The starting design was a 67-residue minibinder against a bacterial MobA/VirD2-like nuclease domain-containing protein.

Target sequence: MAYTKIHAITATVDKAVAYICNPDKTDESIYISSYACAPETAAIDFKYTLDHCRENSPNKAYHLIQAFAPGEVSFEEAHQIGKELADKVLEGKYSYVVTTHIDKGHVHNHIIFCAADNIERKR

Starting binder: SIQAQIDAQAAAIKVAMEAMKKNPGEKGTIDLGSVPPELMNVDPEVEKLMEEDEKKGPSSTYTIITP

The predicted pose of the binder on its target:
Amino acid sequence: MAYTKIHAITATVDKAVAYICNPDKTDESIYISSYACAPETAAIDFKYTLDHCRENSPNKAYHLIQAFAPGEVSFEEAHQIGKELADKVLEGKYSYVVTTHIDKGHVHNHIIFCAADNIERKR
Amino acid sequence: SIQAQIDAQAAAIKVAMEAMKKNPGEKGTIDLGSVPPELMNVDPEVEKLMEEDEKKGPSSTYTIITP
């Protein structure tokens, strides 16, 4: 059973996305996936959606971490599980970036997603 | 099954998201599911990211200006 935790990002979305996409942690960027955004411009893409949102909230994005026990999953399995989790939570409504970090003894996923949905521009 | 685990995690995350929406700007992490000690801090750089976000966050400037 994987451990998960979540927190809000209020200002530094760009730094968080850059960190989770670090090629040294993601097997030369193999374990980077995105939805409705590009990983290289995700913070800009999120800001665009947020700027067109009718609600004003300090929460700009959310950062979800999903950790696995050593040897629980392969790298590819972890990444697919992370994408499936994001799809279940977000239901295709929110832009996200999913990365799998493989540089530690614990494989873990990072999922950063926009706080406003793409269709209704709501929070 | 793995699918059942994903469904349970997704449900818990949605509950946590609703809690965070009710308290926007509130700092802190919501832990979901079992918490073995060795998994509590798998990526310590996340703490640094959260600290930097808190320093640059909305606590001082953005909340004083409304159009």

The binder's first helix lay against the target helix bearing Ile81, Leu85 and Lys88. A short binder strand paired with the target strand around Ile6, a loop reached a cluster of target histidines, and the second helix ran past target Tyr19. All structures and binding outcomes here were computed, with nothing measured. Each trial was compared with the baseline, the best design so far. Changed residues are always the binder's, and the residues they touch are the target's.

Trial 1 put methionine in place of Ile2, which packed on Ile81, and leucine in place of loop residue Asp43, which hydrogen-bonded to Tyr19, His101, His108 and His110. Predicted affinity was about unchanged. Met2 still met Ile81, while Leu43 traded the polar network for packing on Lys5. New bonds from binder Glu45 to target Tyr19 and Lys25 may have compensated.

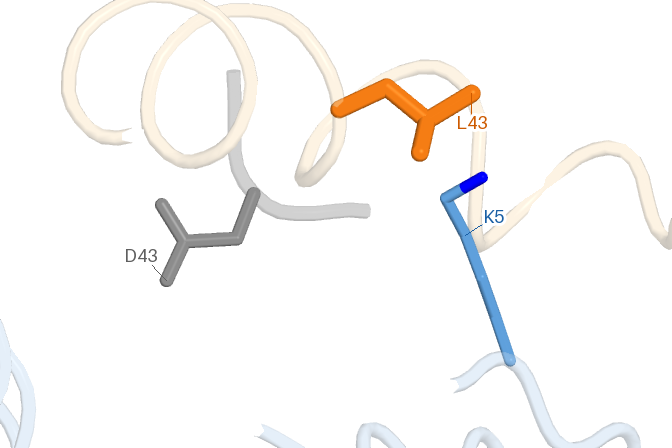
Leucine in place of Asp43 near target Lys5, with the old binder laid onto the new pose (old side chain gray, new orange, target residues blue). These views use one predicted model apiece and draw its polar contacts as dashes; the text goes by what most predictions agree on, which may be fewer bonds.

Trial 2 tried lysine in place of Glu38, which grazed His106, and phenylalanine in place of Leu39, which lay on Tyr3 and His106. The predicted effect was neutral. Lys38 found no lasting partner, and Phe39 rested on Ala69 and His106, apparently exchanging one loop contact for a comparable one.

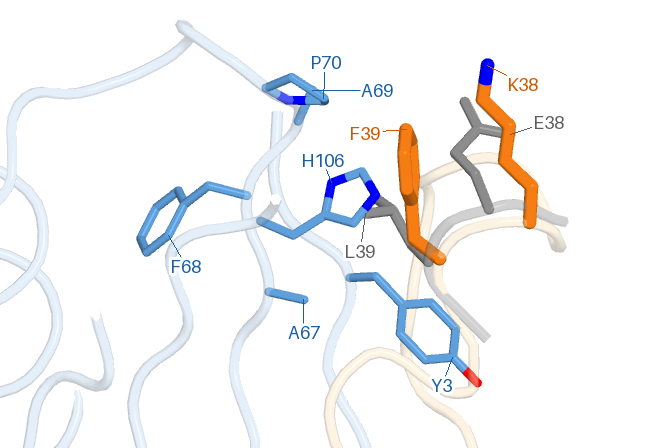
Phenylalanine and lysine in place of Leu39 and Glu38, with target Tyr3, Ala69 and His106.

Trial 3 altered the first helix, with isoleucine in place of Ala10, against Lys88, and serine in place of Lys14, which bonded to the Lys88 backbone, touched Val89 and formed a salt bridge with Glu91. Predicted binding held level. Ser14 lost those contacts, but Ile10 reached Val89, perhaps offsetting the loss.

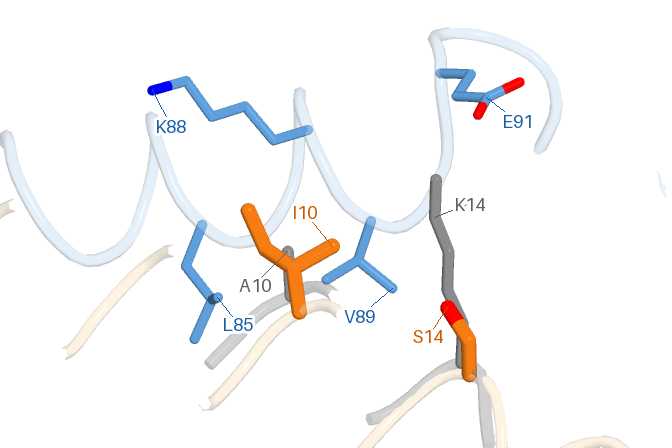
Isoleucine and serine in place of Ala10 and Lys14, with target Lys88, Val89 and Glu91.

Trial 4 introduced histidine in place of Leu32, which packed and paired backbones with Thr4, and tryptophan in place of Tyr62, a second-strand residue with no stable target contact. The result was an equivalent predicted binder. His32 only brushed Thr4 and Trp62 made no lasting contact, suggesting that the pairing at position 32 was dispensable.

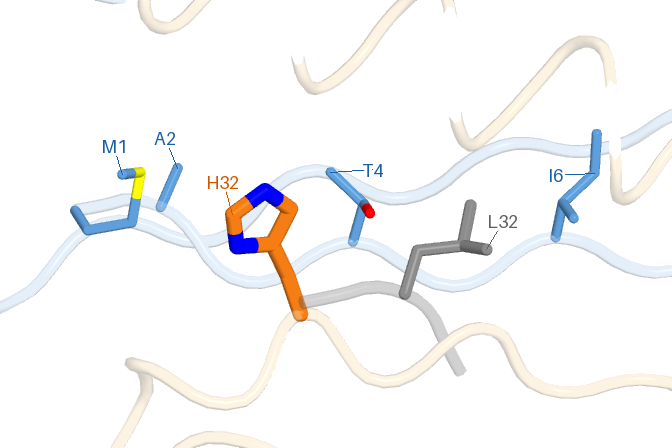
Histidine in place of Leu32, with target Ala2, Thr4 and Ile6.

Trial 5 placed asparagine in place of Asp7 and arginine in place of Lys14, which formed salt bridges with Lys88 and Glu91 respectively. Predicted affinity hardly moved. Both new residues hydrogen-bonded to Lys88, Arg14 through the target backbone. Both salt bridges vanished, so they probably contributed little. The starting design remained the baseline.

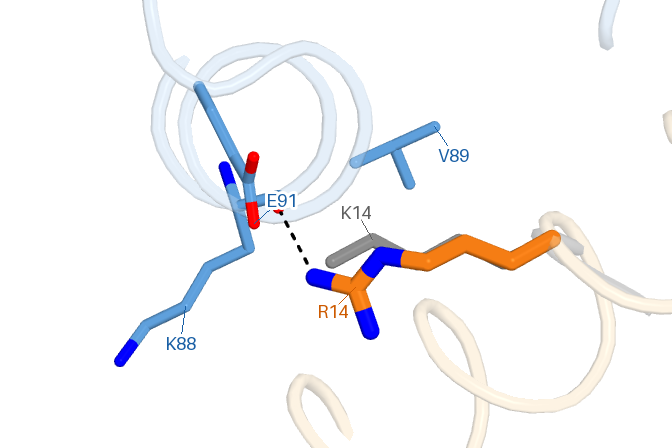
Arginine in place of Lys14, with target Lys88, Val89 and Glu91.

Trial 6 combined aspartate in place of Pro36, a loop residue without a steady partner, and tyrosine in place of Met50, which touched His7 from the second helix. Predicted affinity increased, and both changes were carried forward. Asp36 stayed clear, while Tyr50 packed on Lys5, His7 and His63 and hydrogen-bonded to His63. A ring with a hydroxyl plausibly suited this polar strand surface, although tyrosine was not tested alone. The binder's first strand also lost its pairing with target Ile6.

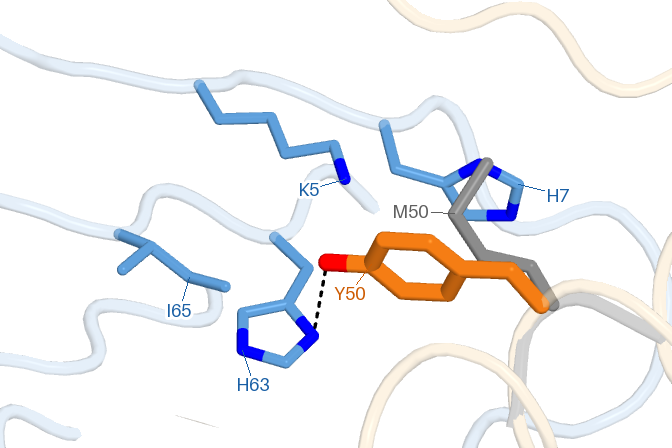
Tyrosine in place of Met50, with target Lys5, His7, His63 and Ile65.

Trial 7 used alanine in place of Val46, which packed on Tyr19, His63 and Ile65, and glutamate in place of Thr63, which now lay on Tyr3. The pair was predicted to stabilize the complex greatly and joined the baseline. Glu63 hydrogen-bonded to Tyr3 and formed a salt bridge with Lys5. Ala46 only skimmed its neighbors, while binder Tyr50 reached target Ile65. Charge pairing, extra room for the tyrosine, or both could explain the gain.

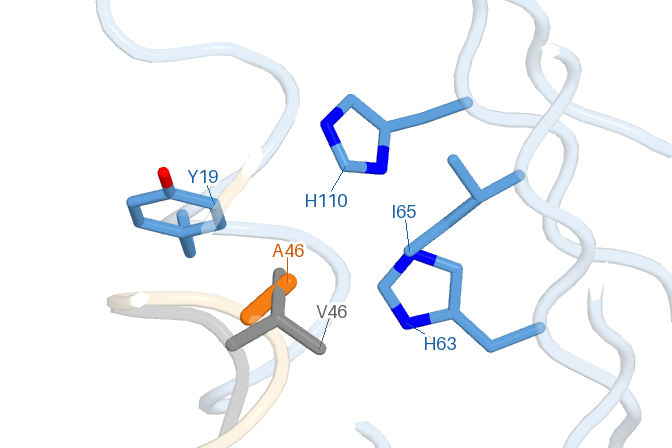
Alanine in place of Val46, with target Tyr19, His63, Ile65 and His110.

Trial 8 brought threonine in place of Ile13, which sat against Leu64, Leu85 and Val89, and methionine back in place of Tyr50, which spanned Lys5, His7, His63 and Ile65. Predicted affinity decreased sharply. Thr13 lost Leu85, and Met50 kept only His7. Either loss of packing could have been responsible.

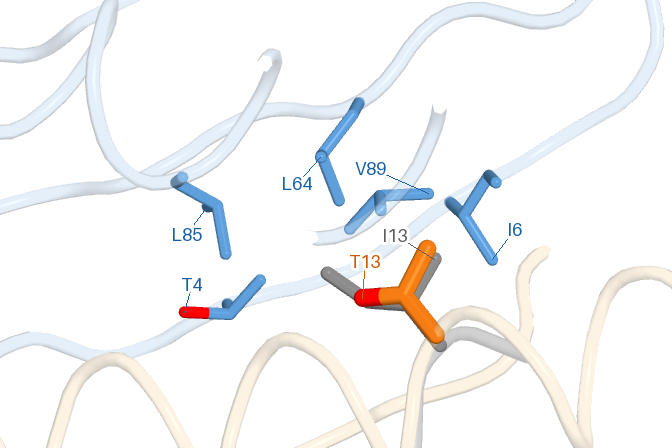
Threonine in place of Ile13, with target Leu64, Leu85 and Val89.

Trial 9 paired threonine in place of Ile13, on the same hydrophobic patch, with glutamate in place of Pro37, which had no regular target contact. This was a much poorer predicted binder. Thr13 retained only Val89, and Glu37 gained no partner. Both threonine variants thus suggested that the patch needed a larger nonpolar side chain, though neither isolated the change.

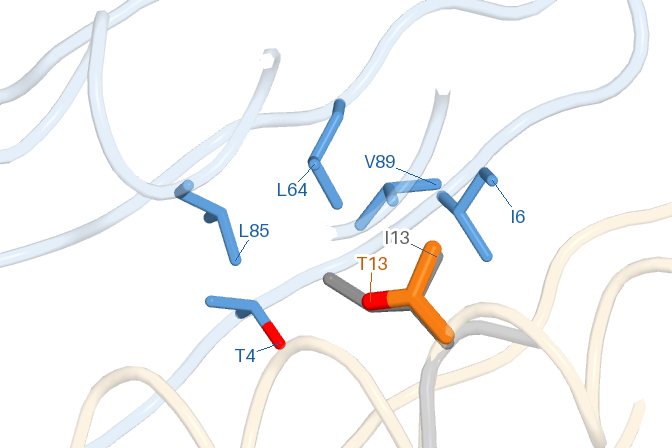
Threonine in place of Ile13, with target Ile6, Leu64, Leu85 and Val89.

Trial 10 tested only alanine in place of Val42, a loop residue nestled against Ala67, His106 and His108. The predicted effect was negative. Ala42 touched just His108, its methyl group presumably too small to fill the space.

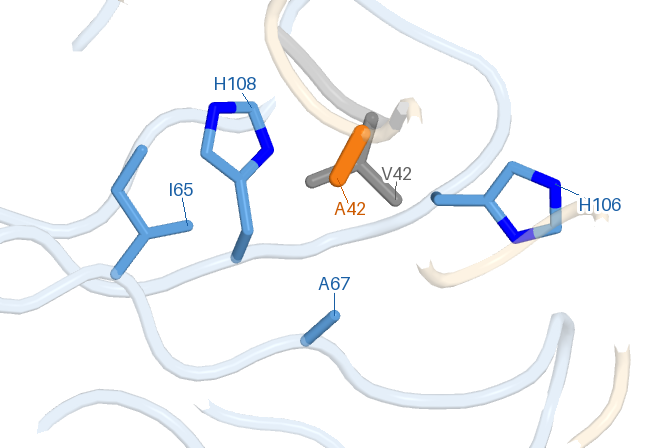
Alanine in place of Val42, with target Ala67, His106 and His108.

Trial 11 put isoleucine in place of Gln9, which touched Thr4 and hydrogen-bonded to Gln66 and the Met1 backbone, and glutamate in place of Leu49, which packed on Tyr19. Together they were predicted to destabilize the complex strongly. Ile9 packed on Thr4 and Leu85 but could not make glutamine's hydrogen bonds. Glu49 left Tyr19 for Lys15 and Ala16 and bonded to Thr12. Either reversal of polarity may have been costly.

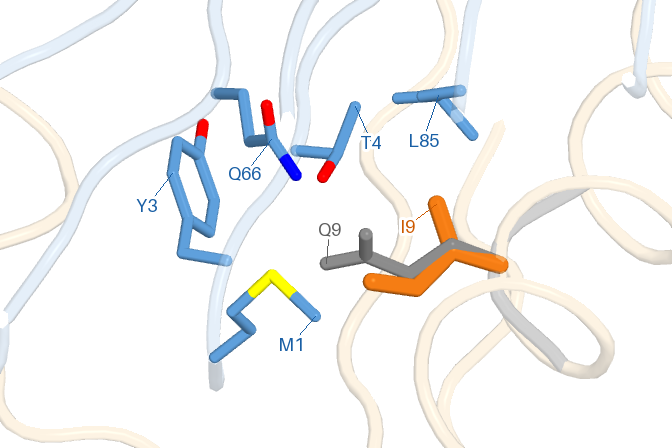
Isoleucine in place of Gln9, with target Met1, Thr4, Gln66 and Leu85.

Trial 12 made one change, leucine in place of Ile2, which rested on Ile81. Predicted affinity decreased steeply. Leu2 still packed on Ile81, and the distant binder Tyr50 lost its bond to the target His63 backbone. The contacts did not explain so large an effect, especially as methionine had been tolerated here in trial 1.

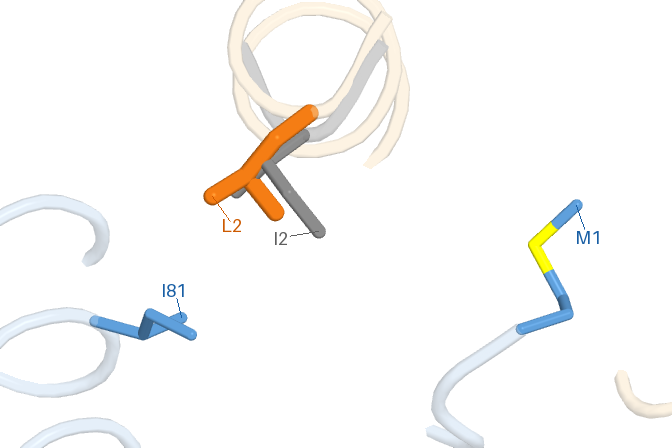
Leucine in place of Ile2, with target Met1 and Ile81.

Trial 13 tried glutamine in place of Asp53, which touched Ile9 and hydrogen-bonded to His7, Thr12 and the backbone from Thr10 to Thr12. The predicted effect was positive, and this design became the baseline. Gln53 bonded to Thr10 and the backbones of Ala8 and Thr10, and binder Glu47 gained a bond to target His7. The longer amide, able to donate as well as accept hydrogen bonds, probably matched this strand end better.

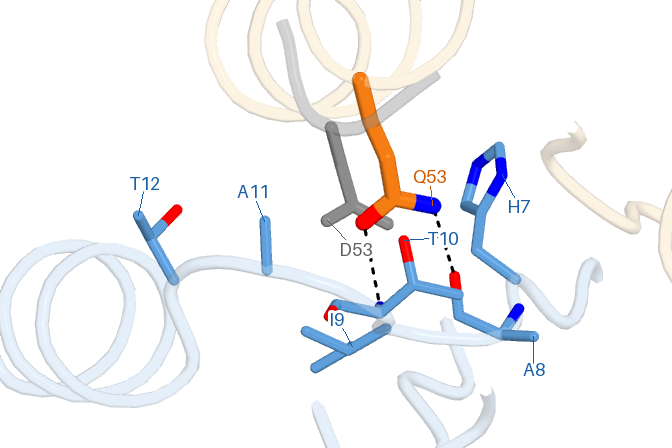
Glutamine in place of Asp53, with target His7 through Thr12.

Trial 14 placed alanine in place of Tyr62, whose backbone by now paired with Ile6. The design was a far poorer predicted binder. Ala62 lost the pairing, and the binder's first strand regained contact with the target. Since the lost bond involved only backbone, the ring may have helped hold the second strand in position.

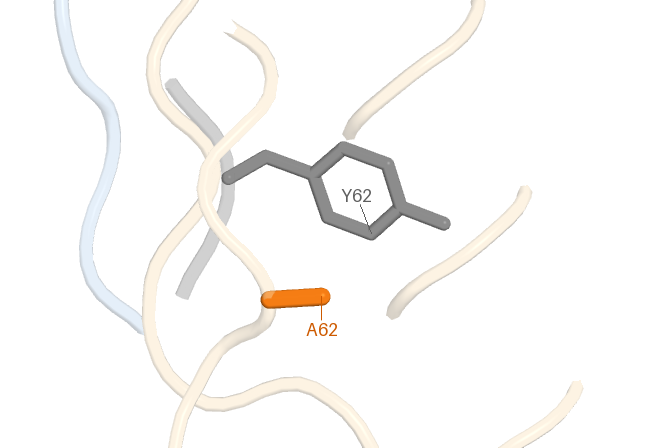
Alanine in place of Tyr62, with the old binder laid onto the new pose and no target residue near enough to draw.

Trial 15 combined serine in place of Glu38, at the fringe of His106, with glutamine in place of Glu47, which formed a salt bridge with Lys5 and a hydrogen bond with His7. The predicted effect was strongly negative. Ser38 remained peripheral, Gln47 scarcely reached Lys5, and the pose shifted. Losing the charge at 47 seemed the likelier cause, since a change at 38 had been tolerated earlier.

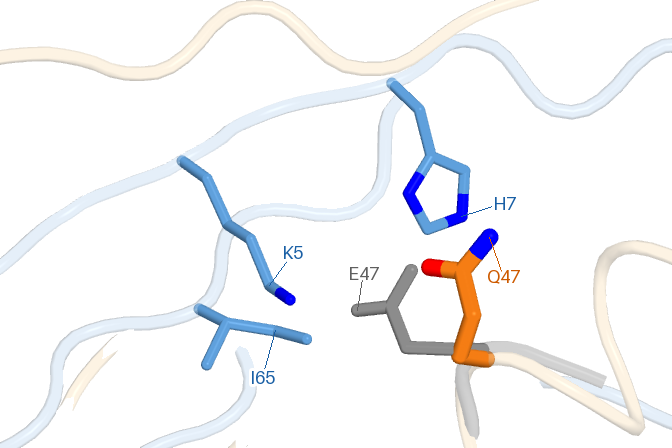
Glutamine in place of Glu47, with target Lys5, His7 and Ile65.

Trial 16 introduced phenylalanine in place of Ala10, against Lys88, and valine in place of Leu39, now against Ala67. Predicted affinity decreased markedly. Phe10 packed on Lys88 and Val89, Val39 moved to Tyr3, and binder Ile6 and Asp7 lost packing on target Lys88. The ring may have crowded the helices where isoleucine had fitted, but the shorter valine could also have contributed.

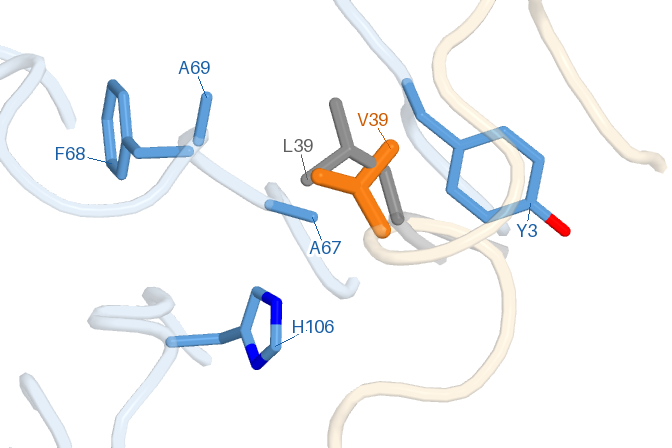
Valine in place of Leu39, with target Tyr3, Ala67 and His106.

The best design came from trial 13. Carrying Asp36, Ala46, Tyr50, Gln53 and Glu63, it was a far better predicted binder than the start, with a confidently modelled interface in which its second strand had replaced the first along the target.

Final binder: SIQAQIDAQAAAIKVAMEAMKKNPGEKGTIDLGSVDPELMNVDPEAEKLYEEQEKKGPSSTYEIITP

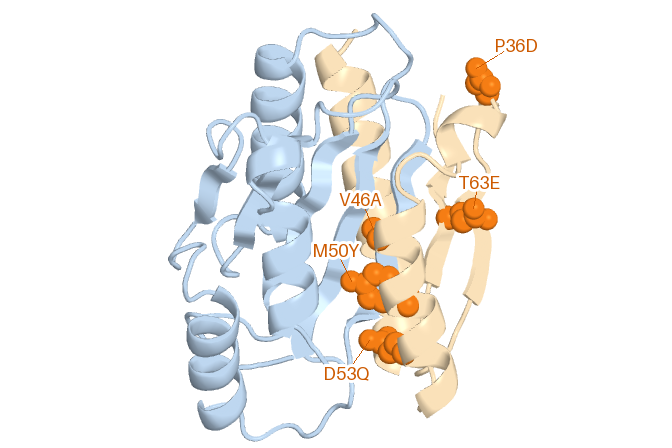
The whole final complex, with the target pale blue, the binder pale orange and side chains that differ from the start as orange spheres.

Against this target, the predictions favored nonpolar packing from binder Ile13 onto target Leu64, Leu85 and Val89, and from binder Val42 onto target Ala67, His106 and His108. Along the target's first strand, they favored acidic side chains at binder positions 47 and 63 near Lys5, tyrosine at 50 over His7 and His63, and glutamine at 53 beside Thr10. They also favored retaining binder Ile2 and Tyr62 and, less certainly, polar Gln9, nonpolar Leu49 and small Ala46. Binder positions 7, 14, 32 and 43 appeared more forgiving, at least in the starting design. The predictions argued against shrinking binder residues 13, 42 or 62, neutralizing 47, or combining a bulky ring at 10 with a shorter side chain at 39.